The target is a DUF6881 domain-containing protein from Gammaproteobacteria.

Target sequence: MATYIYSKWHGSPQGSPVEFYSELDNERYEIRKVEVFRDGSYGYADKSNATKSTKLGVVPVPSIEEIAGDPEFDARVITQKQFDEKWQEATSK

Starting minibinder sequence: RVYRKIVELPYGLIVVLFVRKGKAKLWDIGARANVDISYETEVIEKDGKKYVKFTIYVEDENGNVTVYEVEIEVEDEDEDQ

Computed backbone of the complex, before any changes:
């Protein structure tokens, strides 16, 4: 059963993503990811395909409490439906 | 309490280091290169102050490993007991 999370990086520097939508396996490794950049463009990645600027992380994603424990980040659990809608939005271009 | 440090490494790699309740973790939020990442942590004390030291190993596509060391000062915790 996968876990779906949303994160926001408030201090994101130019050229880095502002928002992350992540699908995580049981060990919290990323299976799919959508990144939203400051200009509103998307990057995405899965195990087989990725846009130029987006890659799956190679370490487990920390808990929501660890990520959101500092105001630099927001983080929350989202539903599979919420993730899939963003994934379709990012990959349908 | 969460201790956090954001470190920009070469090749567009950005890592966020967390220490919470005695556990140390790394999050690779800016992984823009084809690299593999592993890390080790240890608690060290220097001059009466306590740190968590991250030793971060970044392996490129050619098998070259670059090592980065980052320390986060933490406070003594008495929550374990």
């Amino acid at each position: 059963m996968a876990t779906y999370i949303y994160s926001k990086w408030h201090g994101s520097p130019q050229g880095s993503p502002v928002e992350f939508y992540s699908e995580l396996d049981n060990e919290r490794y990323e299976i799919r990811k959508v990144e939203v950049f400051r200009d509103g463009s998307y990057g995405y990645a899965d195990k087989s395909n990725a846009t130029k600027s987006t890659k799956l992380g190679v370490v487990p994603v920390p808990s929501i409490e660890e990520i959101a424990g500092d105001p630099e980040f927001d983080a929350r659990v989202i539903t599979q439906k919420q993730f899939d809608e963003k994934w379709q939005e990012a990959t349908s271009k | 309490r969460v201790y956090r440090k954001i470190v920009e490494l070469p090749y567009g790699l950005i890592v966020v280091l967390f220490v919470r309740k005695g556990k140390a973790k790394l999050w690779d939020i800016g992984a823009r290169a084809n690299v593999d990442i592993s890390y080790e942590t240890e608690v060290i004390e220097k001059d009466g102050k306590k740190y968590v030291k991250f030793t971060i190993y970044v392996e490129d596509e050619n098998g070259n490993v670059t090592v980065y060391e980052v320390e986060i000062e933490v406070e003594d915790e008495d929550e374990d007991q």

All structures and effects on binding described here are computed predictions, not laboratory measurements.

## Mutant 1: I6H/A31D

I6H/A31D is predicted to bind more weakly than the starting design, which remains the parent. In the parent, Ile6 on the binder's first strand rests against target Glu72 and Phe73, while binder loop residue Ala31 only grazes target Lys55. The mutant cannot be placed reliably on the target, so its contacts are unknown. A polar histidine may suit the Phe73 surface less well than isoleucine, but the new charge at position 31 could also contribute.

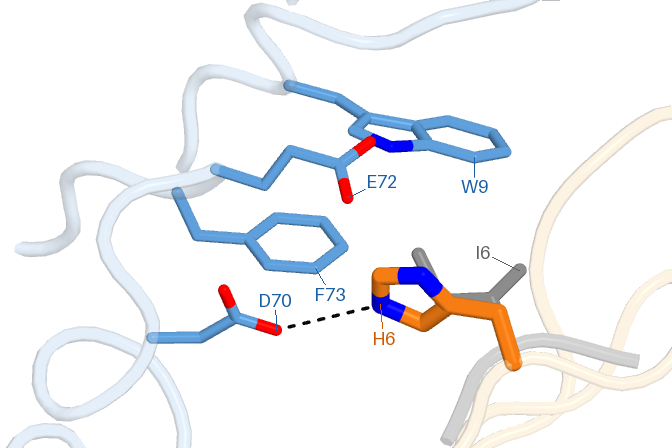
The I6H swap beside target Trp9, Glu72 and Phe73, with the old side chain in gray, the new one in orange and target residues in blue. These views use one predicted model apiece and draw its polar contacts as dashes; only those that persist from model to model count as bonds in the text.

## Mutant 2: V16L/V35T

V16L/V35T is expected to reduce affinity and is not kept. On the binder's second strand, Leu16 meets target Phe73 as valine did, while loop residue Thr35 gives up a marginal contact with target Val58. Elsewhere, binder Val2 loses target Gly69, and binder Ile6 loses target Glu72 and Phe73. The longer leucine may nudge the first strand away from the target, although neither swap is tested alone.

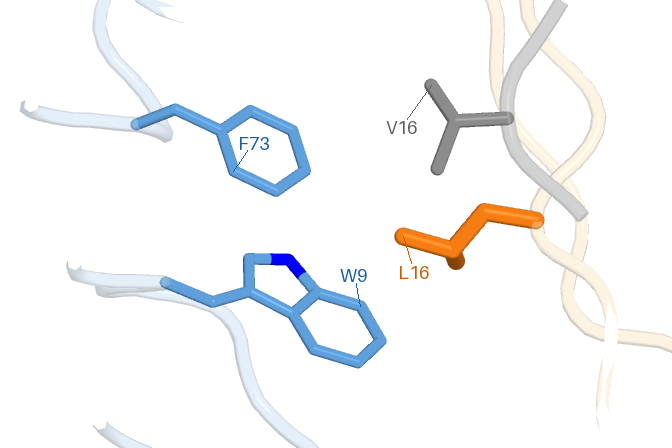
The V16L swap with target Trp9 and Phe73.

## Mutant 3: D28V/R32L

D28V/R32L is disfavored by the calculation. In the parent, third-strand Asp28 lies against target Gly57 and Val59 and hydrogen-bonds to the backbone of Val58. Binder loop residue Arg32 touches target Pro17, forms a salt bridge with Glu35 and hydrogen-bonds to the backbone of Ser53. The mutant has no dependable binding mode, plausibly because hydrocarbon side chains cannot replace these polar links.

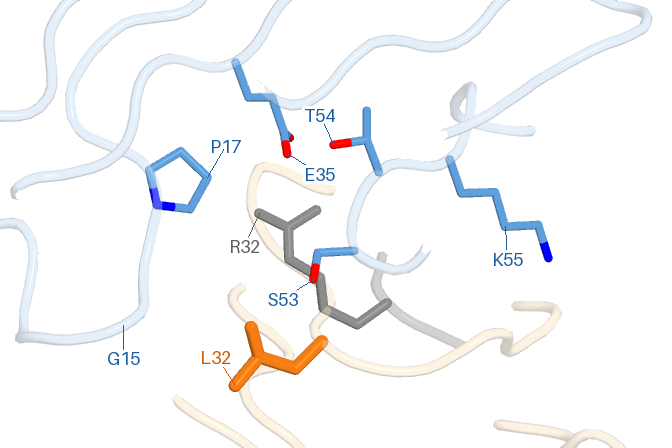
The R32L swap near target Pro17, Glu35 and Ser53.

## Mutant 4: R4I/F18I

With R4I/F18I, the modelled interface improves, and this mutant becomes the parent. On the binder's first strand, Ile4 still touches target Asp70 but lacks arginine's salt bridge to it and the contact with Glu72. On the second strand, Ile18 keeps phenylalanine's contacts with target Pro62 and Glu66 but not Ile67.

Binder Ile29 also gains target Phe20, while binder Arg32 leaves target Pro17 and binder Asn34 loses its hydrogen bond to target Lys55. These changes, mostly losses, do not readily explain the result. Beta-branched isoleucines may suit the strands or let the sheet settle differently, but neither swap can be credited alone.

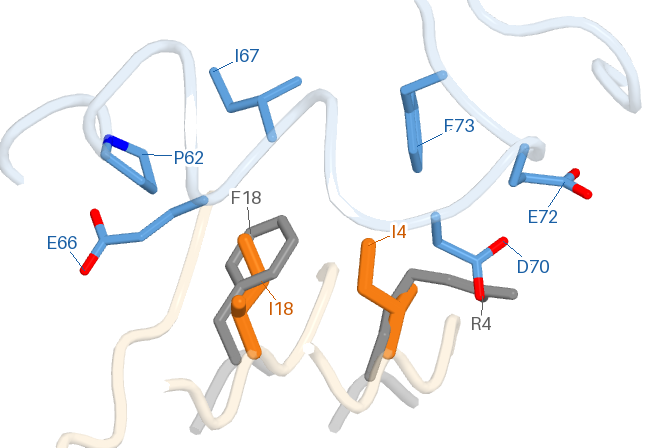
The R4I and F18I swaps with target Pro62, Glu66, Ile67, Asp70 and Glu72.

## Mutant 5: D28V/A31D

D28V/A31D is predicted to bind more weakly than the new parent. Binder Val28 retains target Val59 but loses Gly57 and the hydrogen bond to the Val58 backbone. Binder position 31 stays peripheral, brushing target Lys55 and Leu56 instead of Ser53 and Lys55. The missing hydrogen bond is a likely cause, though each swap has already appeared in another disfavored pair.

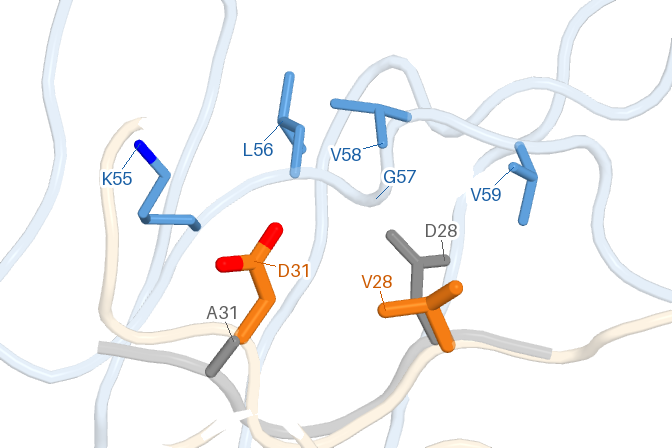
The D28V and A31D swaps along target residues Lys55 to Val59.

## Mutant 6: V16F/K25Y

The modelled interface deteriorates sharply with V16F/K25Y, and no reliable complex emerges. In the parent, Val16 contacts target Phe73, and third-strand Lys25 lies against target Pro62 and forms a salt bridge with Glu66. Tyrosine cannot supply that charge pairing. Phenylalanine may also crowd position 16, consistent with the earlier result for leucine.

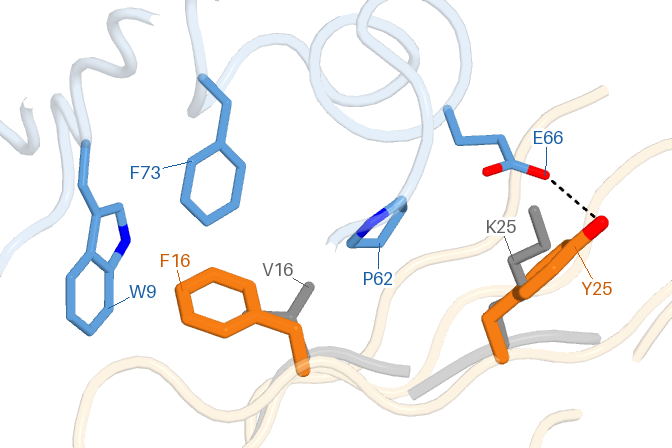
The K25Y and V16F swaps with target Trp9, Pro62, Glu66 and Phe73.

## Mutant 7: R20H/D28S

R20H/D28S is expected to reduce affinity greatly. Arg20, on the binder's second strand, spans Glu65 and Glu66 of the target helix, whereas His20 reaches only Glu66, with which it forms a hydrogen bond. Binder Ser28 keeps none of aspartate's hold on target Gly57, Val58 and Val59.

Binder Ile6, Lys25 and Ile37 also lose target Trp9, Pro62 and Val58, respectively. Target Lys55 gains a backbone hydrogen bond with binder Val35 and a salt bridge with binder Asp36. The pattern suggests that the binder shifts once its polar anchors change, and that the new links do not compensate.

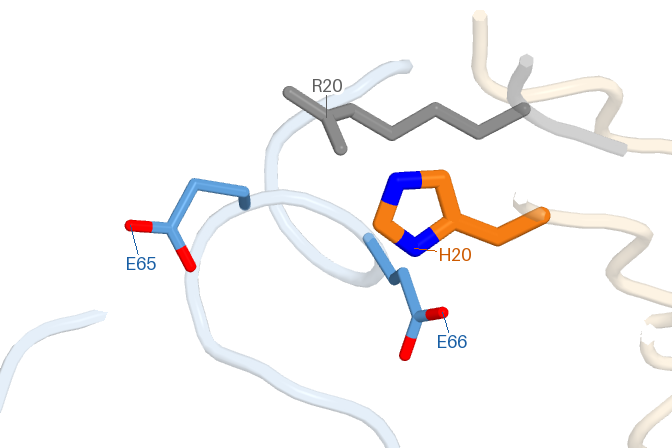
The R20H swap beside target Glu65 and Glu66.

## Mutant 8: V2S/V35D

V2S/V35D leaves predicted binding essentially unchanged, and the parent is retained. Binder Ser2 sits against target Gly69 just as valine did, and binder Asp35, like the valine it replaces, only skims target Lys55 and Val58. Both loop positions appear to tolerate polar side chains, probably because they lie at the rim of the interface.

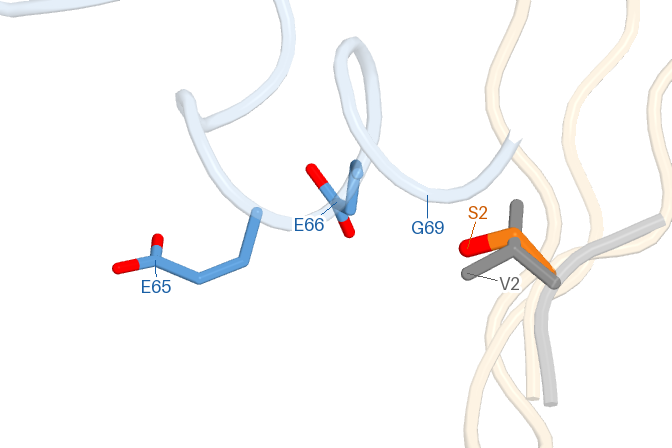
The V2S swap near target Glu65, Glu66 and Gly69.

## Mutant 9: V2P/V35L

The calculation is about neutral toward V2P/V35L, which is not carried forward. Binder Pro2 preserves the contact with target Gly69, and binder Leu35 makes only a glancing contact with target Val58. Hydrogen bonds appear from binder Arg32 to the backbone of target Gly15 and from binder Asn34 to target Lys55. Such loop bonds may add little because water competes for the same groups.

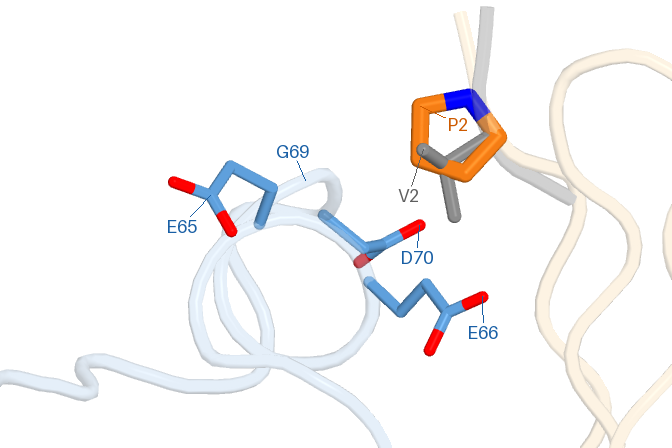
The V2P swap near target Gly69 and Asp70.

## Mutant 10: I18A/D36P

I18A/D36P is predicted to bind far more weakly, and its position on the target is uncertain. The parent's Ile18 covers target Pro62 and Glu66, while Asp36 on its fourth strand scarcely reaches target Val58. Alanine may leave a gap over Pro62. Proline, which lacks a backbone amide hydrogen, could separately disturb the binder's sheet even where there is little target contact to lose.

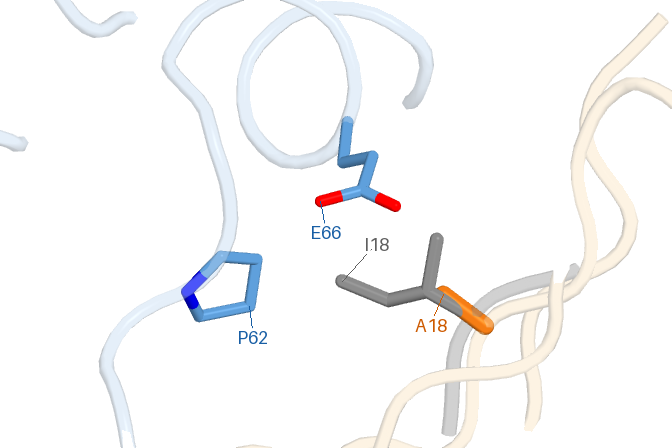
The I18A swap with target Pro62 and Glu66.

## Mutant 11: I14M/I37V

I14M/I37V is strongly disfavored by the calculation. In the parent, second-strand Ile14 leans on target Trp9, and fourth-strand Ile37 on target Val58 and Val59. No trustworthy placement is found for the mutant. Both swaps conserve hydrophobicity, so shape may matter at one or both sites: methionine is unbranched and more flexible, and valine has a shorter reach.

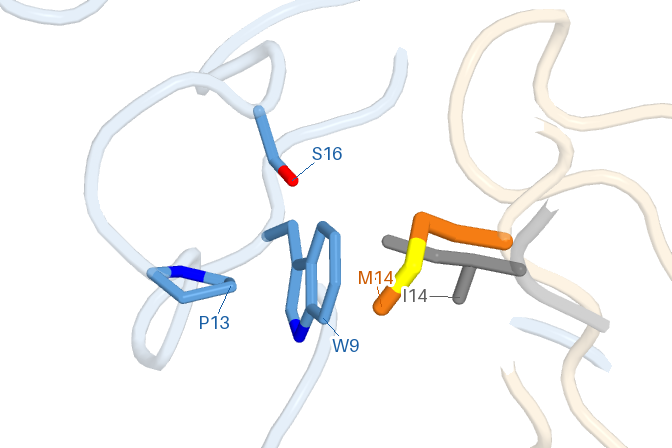
The I14M swap, overlaid on the parent's pose, with target Trp9, Pro13 and Ser16.

## Mutant 12: D28P/I29L

D28P/I29L is expected to reduce affinity substantially. Binder Leu29 touches the same target aromatics as isoleucine: Trp9, Phe20 and Phe73. Binder Pro28 keeps target Val59 but loses Gly57 and the hydrogen bond to Val58. Binder Arg20, Trp27 and Ile37 also part from target Glu65, Val61 and Val58, respectively. Proline may both remove an anchor and distort the third strand, though a cost from leucine cannot be excluded.

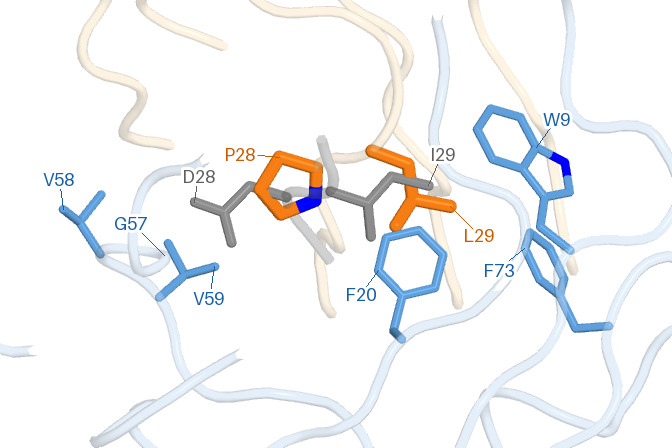
The I29L and D28P swaps with target Trp9, Phe20, Gly57, Val58, Val59 and Phe73.

## Mutant 13: R20K/I37V

With R20K/I37V, the modelled interface deteriorates severely, leaving no well-defined complex. Lysine keeps the charge of binder Arg20 but lacks its broad guanidinium group, which may matter beside target Glu65 and Glu66. Valine again trims binder Ile37, the partner of target Val58 and Val59. The recurrence of I37V in strongly disfavored mutants casts suspicion on it without isolating its effect.

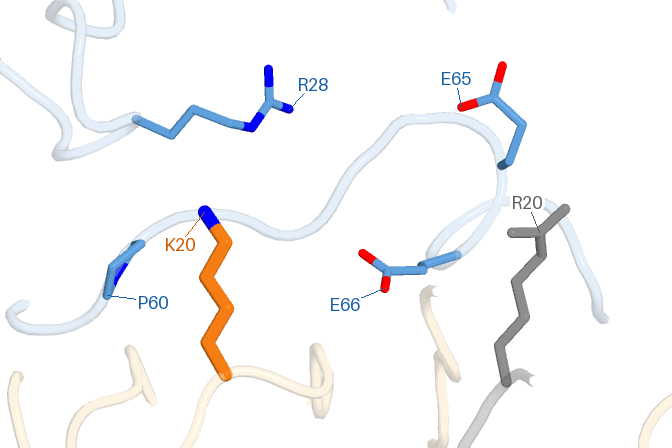
The R20K swap, overlaid on the parent's pose, with target Pro60, Glu65 and Glu66.

## Mutant 14: W27V/A31Y

W27V/A31Y is predicted to bind much more weakly. From the parent's third strand, Trp27 reaches target Ser7, Val61, Pro62, Ile67 and Phe73, whereas Ala31 hardly meets target Ser53 and Lys55. The mutant's contacts cannot be assigned reliably. Valine is probably too small to fill the largely hydrophobic tryptophan site, and the tyrosine may carry its own cost.

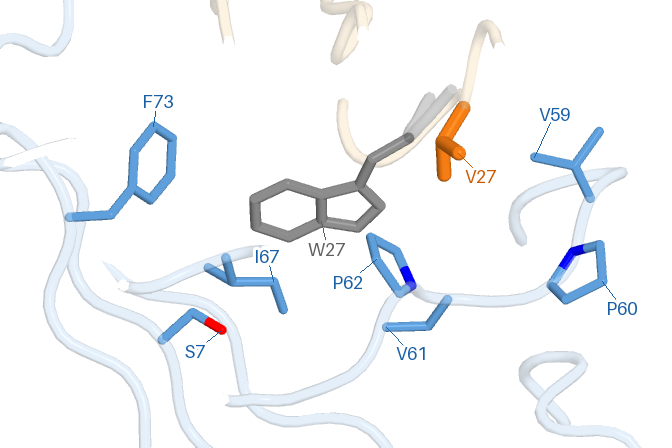
The W27V swap among target Ser7, Val61, Pro62, Ile67 and Phe73.

## Mutant 15: R20Q/I29R

The calculation heavily disfavors R20Q/I29R and yields no convincing bound arrangement. Glutamine removes the positive charge of binder Arg20 beside target Glu65 and Glu66. Arginine replaces binder Ile29, which nestles among target Trp9, Phe20 and Phe73. A long, charged side chain is probably hard to bury there, although either swap could account for the result.

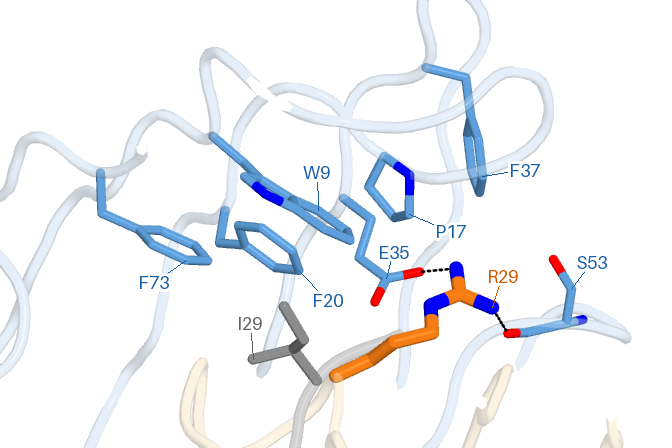
The I29R swap with target Trp9, Phe20, Glu35 and Phe73.

## Mutant 16: A31L/D36F

A31L/D36F is expected to leave affinity about the same, so the parent stands. Binder Leu31 extends beyond alanine's light contacts to rest on target Lys55, Gly57 and Val58, and binder Asn34 regains its hydrogen bond to target Lys55. Binder Phe36 loses aspartate's faint contact with target Val58. Extra packing on this target loop may be worth little, or the two swaps may offset each other.

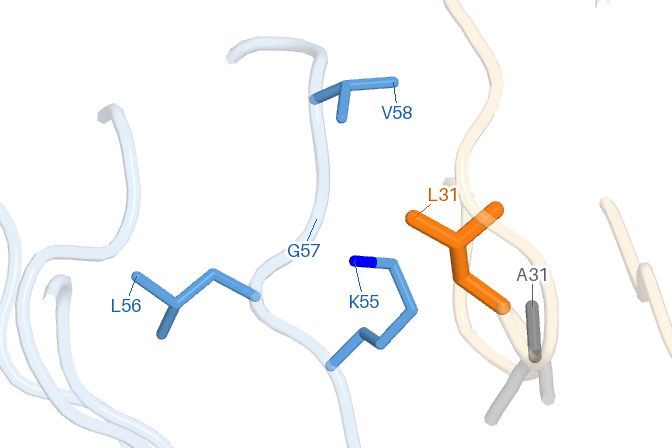
The A31L swap along target residues Lys55 to Val58.

## Mutant 17: G30I/A33Q

G30I/A33Q is predicted to bind far more tightly and replaces the parent. Gly30, on the binder's third strand, has no persistent target contact, but Ile30 reaches target Trp9, Pro17 and Phe20. Binder loop residue Gln33 only grazes target Lys55, as alanine did, and binder Trp27 loses target Ser7. Isoleucine plausibly covers vacant hydrophobic surface and steadies the strand, although its contribution is not separated from that of A33Q.

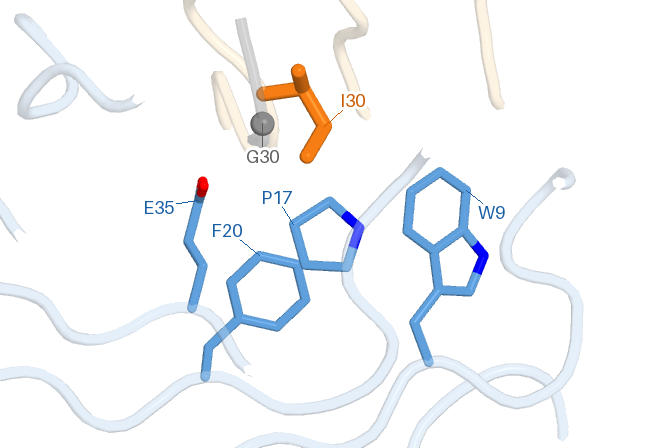
The G30I swap with target Trp9, Pro17, Phe20 and Glu35.

## Final design

The best design overall is mutant 17, which carries R4I/F18I/G30I/A33Q and is predicted to bind far more tightly than the starting design, with a confidently modelled interface.

Final sequence: RVYIKIVELPYGLIVVLIVRKGKAKLWDIIARQNVDISYETEVIEKDGKKYVKFTIYVEDENGNVTVYEVEIEVEDEDEDQ

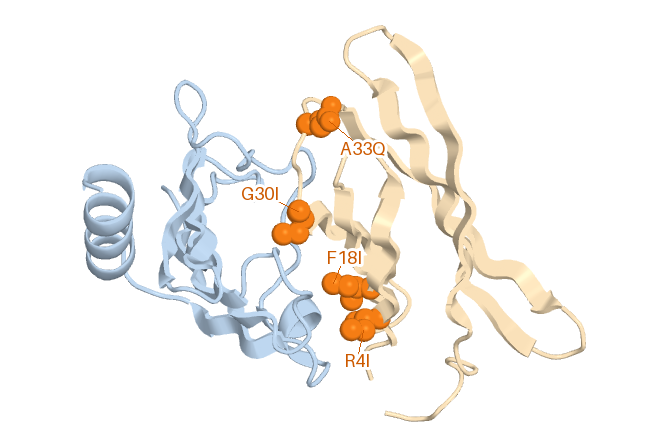
The final complex, with the target in pale blue, the binder in pale orange and side chains that differ from the start as orange spheres.

## What the predictions favor

The predictions favor a binder sheet that lays hydrophobic side chains over target Trp9, Phe20 and Phe73. Binder Ile4, Ile6, Ile14, Val16, Ile29 and Ile30, all beta-branched, cover this aromatic patch. Beside them, the large ring of binder Trp27 spans target Val61, Pro62, Ile67 and Phe73, and the medium-sized Ile18 rests on target Pro62 and Glu66.

Around this core, the favored binder keeps Arg20 and Lys25 facing the acidic target helix, Asp28 bonded to the backbone of target Val58, and Arg32 bonded to that of target Ser53. Every mutant that replaces Asp28 is disfavored. Binder positions 2, 31, 35 and 36 accept some swaps, but with no predicted gain.

Because all swaps come in pairs, the cautions for individual binder positions are inferences. The predictions argue against shrinking Ile18, Trp27 or Ile37, enlarging Val16, placing polar or charged groups at positions 6 and 29, replacing the polar anchors, and putting proline in a strand. Even conservative swaps at Ile14, Arg20 and Ile37 warrant care.